# Editing a helical minibinder against a Clostridioides helix-turn-helix protein

An arginine stood out on one helix of the target, a helix-turn-helix domain protein from Clostridioides. It offered a binder both a positive charge to pair with and a long side chain to lie against. An exposed isoleucine sat one turn away, with an acidic loop and the target's N-terminal segment nearby. The starting design, a minibinder of 66 residues, faced this site with its first two helices.

Target sequence: MKLKEVTPFGKILRKIRIDNDETLKDMSEKFNVTSSHLSAVETGKRSIPKQWQDIIVKEYNLNENETNQLKKSILHSATEVKINTIDLNKDEKELVFAFASRFKHLNSQDKEEIKSILKKIDSKEFSGFPTRND

Starting binder sequence: SLIKRMYDKLYYLAQILDVFEDEMSEEQIRYFMRKIRQLRHLIHQYESGEIDEETAYREFMEFLAQ

Co-folded model of the target and the binder:
């Protein structure tokens, strides 16, 4: 039988279960889902529900470092990112849409140029990447 | 390294439990939970400095032989 690799989020949840002497079924009950549903989220077959970050932090009393590790794992496991455009003008909305729709077609050189632009923003003490908008 | 080997084994046991829990008896589940708990404790003792590498290696080898 081939064992499916878990996402970075799934690895964090597995660590939490180990540290708390829990099975997959035990943890799934805390999210009010089946163990199959939890497994699907952990293997990337389902998206991570928005509420789970706060549930995990609260139920397992994560400290600041553990919470930051969880947030990173969710980011690295995410299948989509949402950008709120309500405060953007027409040209800015068109740019965001073009970027999002064409991102997958960027080659490595294009991506490096974008990284360079984003680094300039960070080095000008513009805050780092914003937290994910809900 | 010893610590990498212990973590690899720990996560392997946890993966087996996660994948096969529905097909395991309660006794089998208890067995895997106990093995996971034992190895997690050994890792903690080593990382906290409670035991040195030579002691941790010996205990890990004994753990694998069980």
């Amino acid at each position: 039988m081939k064992l499916k690799e878990v996402t970075p989020f799934g690895k964090i949840l597995r660590k939490i279960r180990i540290d708390n002497d829990e099975t997959l079924k035990d943890m799934s009950e805390k999210f009010n889902v089946t163990s199959s549903h939890l497994s699907a989220v952990e293997t990337g077959k389902r998206s991570i529900p928005k509420q789970w970050q706060d549930i995990i932090v609260k139920e397992y009393n994560l400290n600041e470092n553990e919470t930051n590790q969880l947030k990173k794992s969710i980011l690295h496991s995410a299948t989509e990112v949402k950008i709120n455009t309500i405060d953007l003008n027409k040209d800015e909305k068109e740019l965001v849409f073009a970027f999002a729709s064409r991102f997958k077609h960027l080659n490595s050189q294009d991506k490096e140029e974008i990284k360079s632009i984003l680094k300039k923003i960070d080095s000008k003490e513009f805050s780092g990447f914003p937290t994910r908008n809900d | 390294s010893l610590i990498k080997r212990m973590y690899d084994k720990l996560y392997y046991l946890a993966q087996i439990l996660d994948v096969f829990e529905d097909e395991m008896s309660e006794e089998q589940i208890r067995y895997f939970m106990r093995k996971i708990r034992q190895l997690r404790h050994l890792i903690h003792q080593y990382e906290s400095g409670e035991i040195d590498e030579e002691t941790a290696y010996r205990e890990f080898m004994e753990f694998l032989a069980q």

All structures and binding outcomes here were computed predictions, and none was measured experimentally. Each trial made one edit to the parent sequence, meaning the best design up to that point.

## Trial 1: D to V at position 18

Changing D to V at position 18 made the modelled interaction much weaker. On the binder's first helix, D18 had formed salt bridges with target R14 and R17. Valine has no charge to offer these arginines, which may explain why the variant could not be placed reliably on the target.

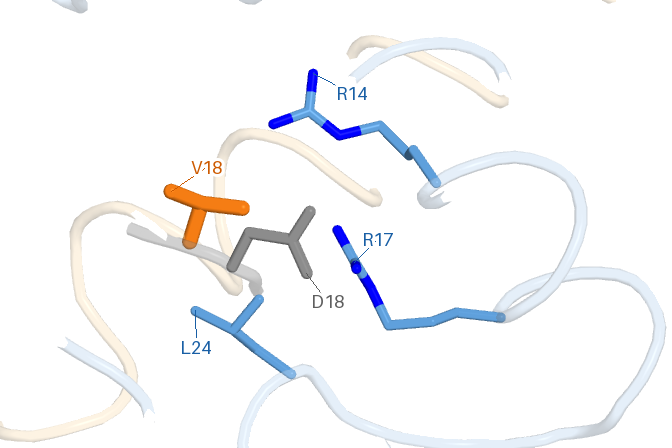
D to V at binder position 18 is overlaid on the parent's pose, with the old side chain gray, the new one orange and target R14, R17 and L24 blue. These views use one predicted model apiece and draw its polar contacts as dashes; the discussion ignores those that don't recur across predictions.

## Trial 2: M to N at position 33

The modelled interaction weakened sharply with M to N at position 33. From the second helix, binder M33 had rested against target loop residues D21, E22 and T23. No dependable pose emerged for the variant, but the shorter, more polar asparagine plausibly could not cover the same surface.

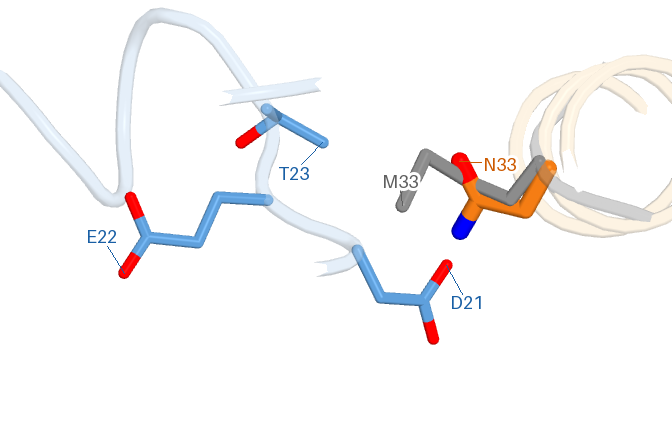
M to N at binder position 33 is overlaid on the parent's pose beside target D21, E22 and T23.

## Trial 3: R to L at position 40

R to L at position 40 gave a far weaker modelled interaction. Binder R40, also on the second helix, had lain against target I18 and D19. Leucine gave up reach and a positive charge beside an acidic patch, but the variant's placement was too uncertain to show whether either loss was responsible.

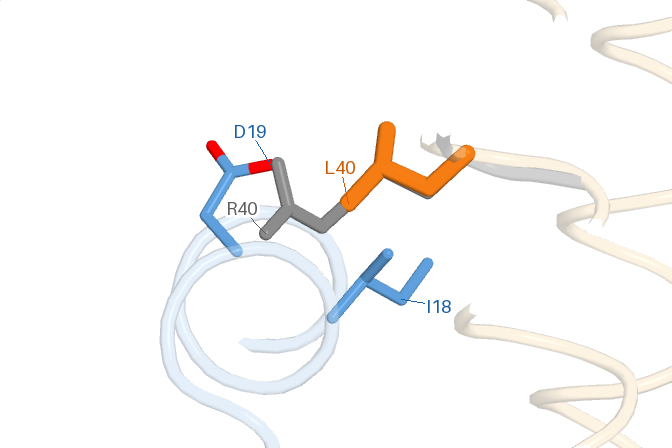
R to L at binder position 40 is superimposed on the parent's pose near target I18 and D19.

## Trial 4: V to D at position 19

With V to D at position 19, the modelled interaction got stronger. The valine, on the binder's first helix, had touched target L3. Aspartate instead lay against target K4 and hydrogen-bonded to its backbone, a directional contact that probably helped hold the target's N-terminal segment.

Nearby, binder I16 gained contact with target M1, while binder D18 settled against target R14 and was no longer close to the like charge of target E42. This variant became the parent sequence.

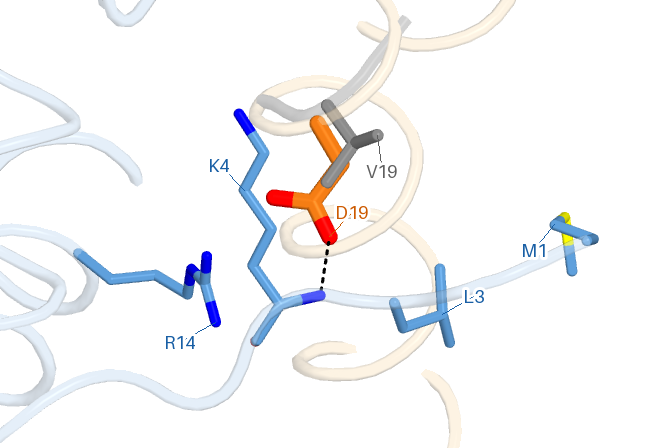
V to D at binder position 19 is shown with target M1, L3, K4 and R14.

## Trial 5: E to V at position 21

Editing E to V at position 21 weakened the modelled interaction. Binder E21, on the first helix, had hydrogen-bonded to target T23 and to the backbone of target L24 and K25. Valine still touched T23, but its side chain could form none of those bonds. New contacts elsewhere, including a hydrogen bond from binder D22 to target S35, apparently did not cover the loss.

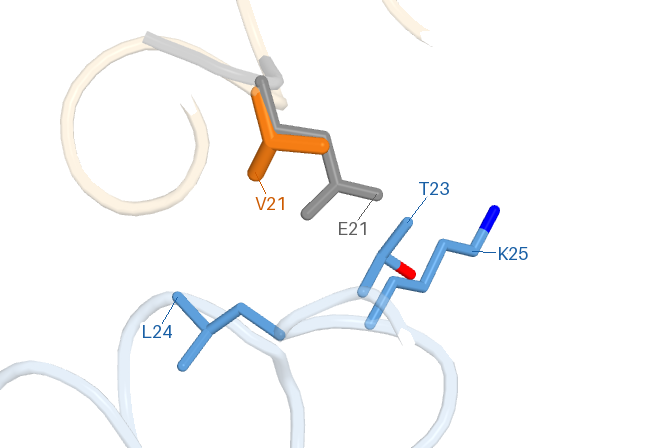
E to V at binder position 21 appears beside target T23, L24 and K25.

## Trial 6: R to Y at position 37

R to Y at position 37 left the modelled interaction about the same. In the parent sequence, this second-helix arginine formed a salt bridge with target D21, which tyrosine only grazed. That bridge therefore seemed to contribute little, as is common for charge pairs exposed to water. The edit was not kept.

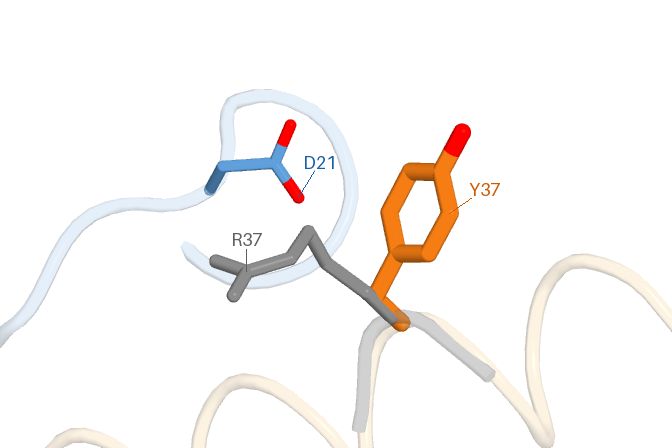
R to Y at binder position 37 is drawn with target D21.

## Trial 7: D to A at position 18

A large drop in the modelled interaction followed D to A at position 18. Alanine stayed in contact with target R14 but lost the salt bridges to both R14 and R17. Binder Y11, A14 and Q15 also lost their packing against target R14, suggesting that the aspartate had helped position that arginine for its neighbours. Binder D19 picked up a salt bridge to R14, which was not enough to compensate.

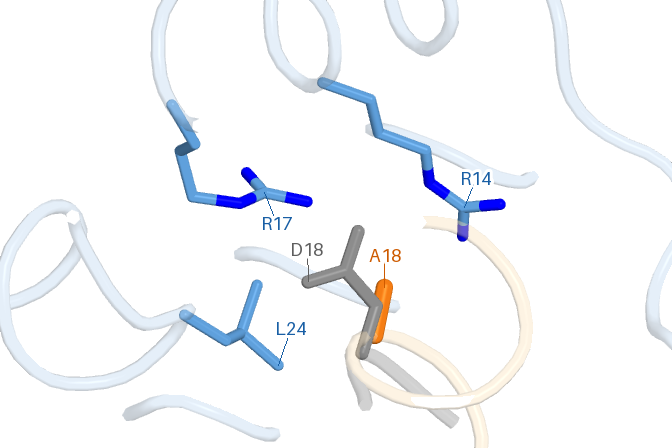
D to A at binder position 18 is shown among target R14, R17 and L24.

## Trial 8: D to P at position 19

The modelled interaction became far weaker after D to P at position 19. The binder's aspartate had hydrogen-bonded to the backbone of target K4. Proline's side chain cannot do so, and its ring tends to disrupt helices. Either effect could have mattered, though the prediction gave no trustworthy pose in which to check.

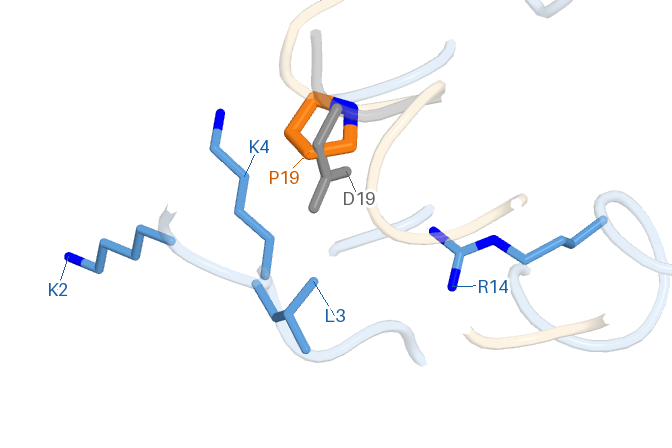
D to P at binder position 19 is overlaid on the parent's pose with target K2, L3, K4 and R14.

## Trial 9: E to Q at position 21

Changing E to Q at position 21 made little difference to the modelled interaction. Glutamine kept the hydrogen bonds to target T23 and the K25 backbone, although the bond to target L24 disappeared, as did the contact between binder I16 and target M1. Taken with the valine result, this suggested that hydrogen bonding mattered more here than charge. The parent sequence retained E21.

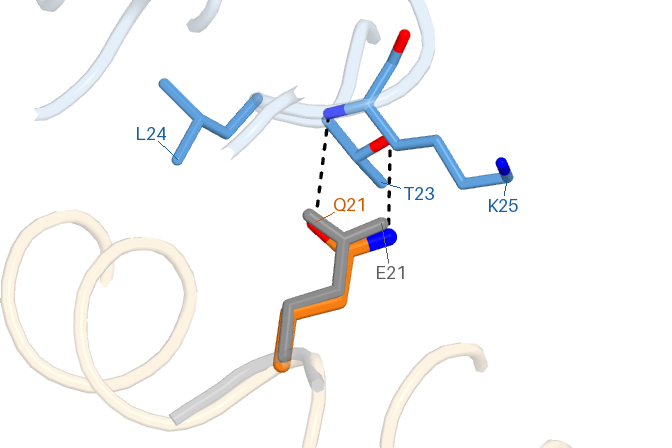
E to Q at binder position 21 is pictured next to target T23, L24 and K25.

## Trial 10: R to L at position 40

Repeated on the parent sequence that carried D19, R to L at position 40 left the modelled interaction essentially unchanged. Leucine preserved the packing against target I18 while giving up the salt bridge to target D19, and it was not adopted. The same edit had been very costly in trial 3, so the binder's added hold on target K4 may have made a loss here easier to absorb.

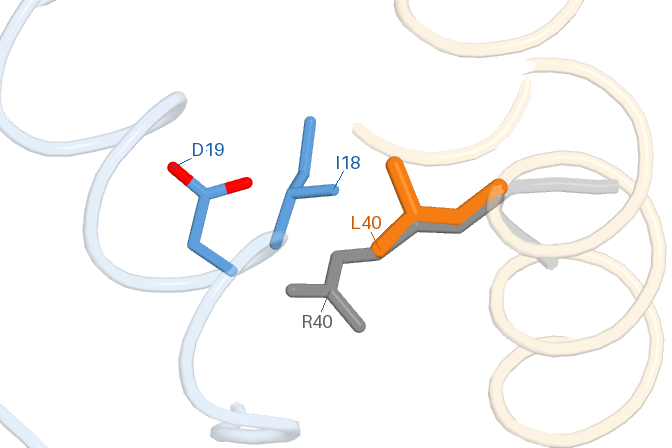
R to L at binder position 40 is shown with target I18 and D19.

## Trial 11: D to L at position 19

D to L at position 19 weakened the modelled interaction greatly. Like the original valine, leucine touched target L3 and made no hydrogen bond to target K4. The other changes from trial 4 reversed too: binder I16 left target M1, and binder D18 lost its packing on target R14 and again sat near target E42. Hydrophobic contact seemed a poor substitute for the backbone bond.

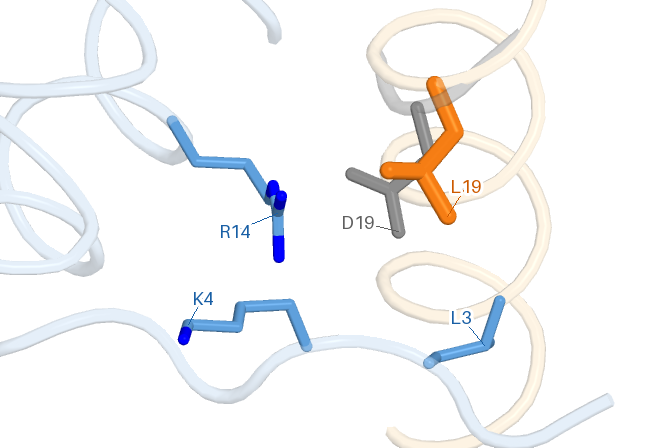
D to L at binder position 19 appears with target L3, K4 and R14.

## Trial 12: Y to R at position 12

The modelled interaction held roughly steady with Y to R at position 12. Both side chains reached from the binder's first helix to lie against target L3, so the aromatic ring did not appear necessary. Binder D19 also came to touch L3, with no clear benefit, and the parent sequence kept Y12.

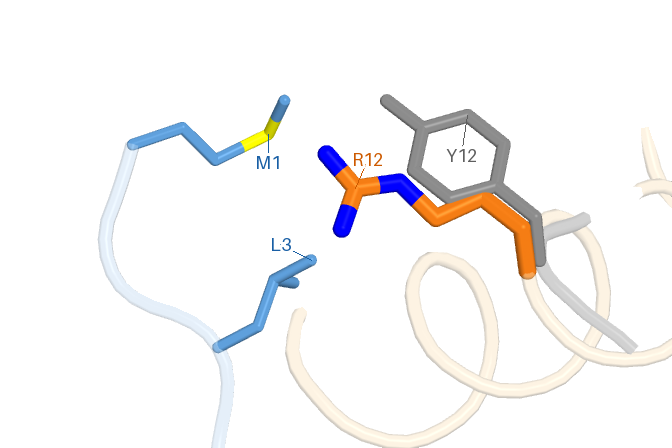
Y to R at binder position 12 is drawn beside target M1 and L3.

## Trial 13: R to K at position 40

Editing R to K at position 40 strengthened the modelled interaction. Arginine had touched target I18 and paired with target D19. Lysine kept the I18 contact, added a hydrogen bond to that residue's backbone and formed its salt bridge with target D21 instead. The shorter side chain probably placed its charge where it could serve both partners. The edit joined binder D19 in the parent sequence.

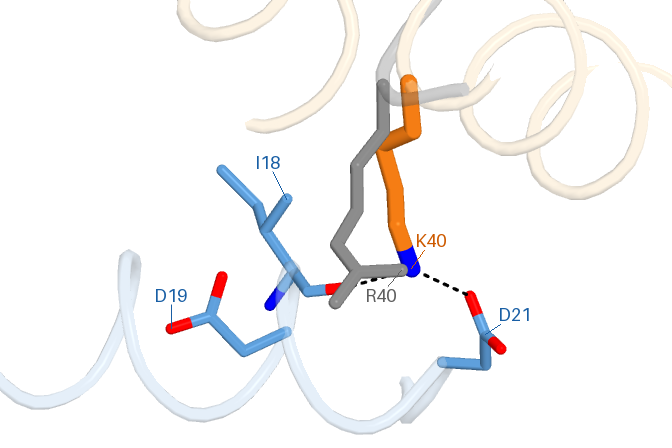
R to K at binder position 40 is shown with target I18, D19 and D21.

## Trial 14: Q to Y at position 15

Q to Y at position 15 produced a much weaker modelled interaction. Both side chains, on the binder's first helix, touched target L3 and R14. Tyrosine, however, traded glutamine's hydrogen bond to the target K4 backbone for one to R14, and binder Y11 lost contact with that arginine. The missing backbone bond and crowding by the larger ring were both plausible causes.

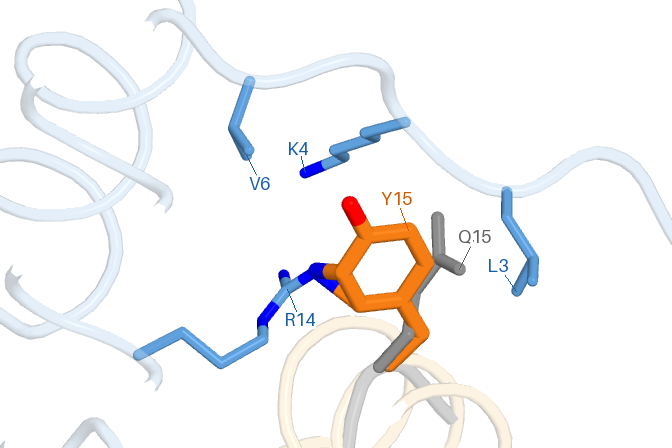
Q to Y at binder position 15 appears among target L3, K4, V6 and R14.

## Trial 15: D to T at position 18

With D to T at position 18, the modelled interaction weakened steeply. Threonine hydrogen-bonded to target R17 and touched target L24, but both salt bridges were gone, along with the contact between binder Y11 and target R14. After valine and alanine, this pointed to a need for negative charge that a neutral polar group could not meet.

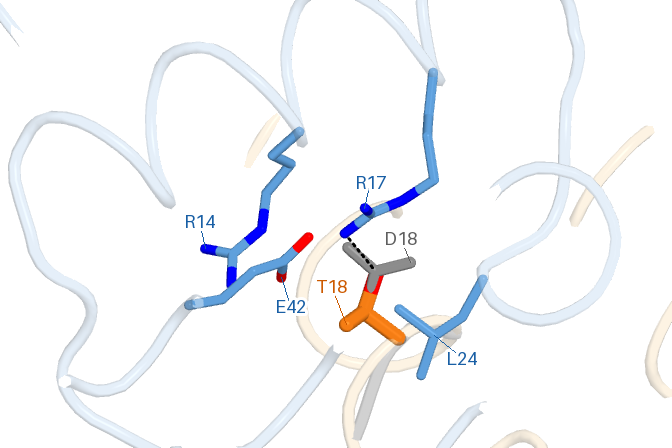
D to T at binder position 18 is pictured with target R14, R17, L24 and E42.

## Trial 16: A to L at position 14

The modelled interaction got much weaker with A to L at position 14. The alanine's methyl group, on the binder's first helix, had nestled against target R14 and I18. Leucine may have been too bulky for that space, although the variant had no reliable pose to confirm a clash.

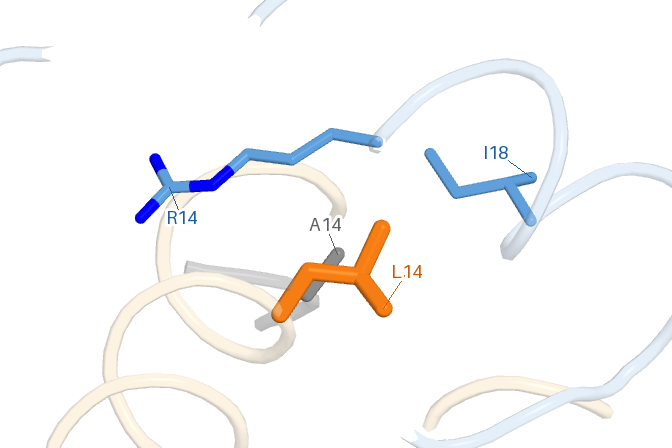
A to L at binder position 14 is superimposed on the parent's pose beside target R14 and I18.

## The resulting design

The best design came from trial 13 and carried two edits, V to D at position 19 and R to K at position 40. Its modelled interaction was far stronger than that of the starting design, and its interface was predicted with confidence.

Final binder sequence: SLIKRMYDKLYYLAQILDDFEDEMSEEQIRYFMRKIRQLKHLIHQYESGEIDEETAYREFMEFLAQ

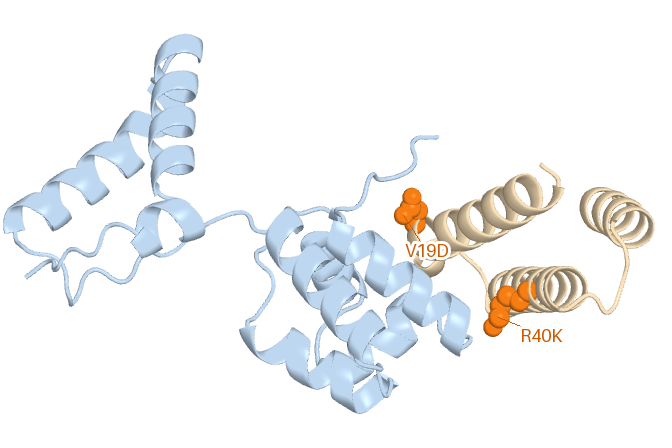
The whole final complex is shown with the target pale blue, the binder pale orange and the edited binder side chains D19 and K40 as orange spheres.

## What this target wanted from a binder

The predictions favoured aspartates at binder positions 18 and 19. In the final complex, the first paired with target R14 and R17, while the second paired with R14 and bonded to the target K4 backbone. Other side chains that reached the target backbone were also preferred: glutamine at 15, glutamate or glutamine at 21, and lysine at 40, which additionally paired with target D21.

For packing, the predictions favoured a small alanine at 14 and a long methionine at 33, though each was compared with only one alternative. Binder L10 and Y11 covered target I18, and binder F20 covered target M1 and L3, but these three were never edited. Positions 12 and 37 each tolerated an exchange between tyrosine and arginine.

The changes to avoid, as predicted, were neutral residues at 18, hydrophobic residues or proline at 19, added bulk at 14 or 15, loss of hydrogen bonding at 21 and a short polar residue at 33. Leucine at 40 was tolerated only once the binder had aspartate at 19.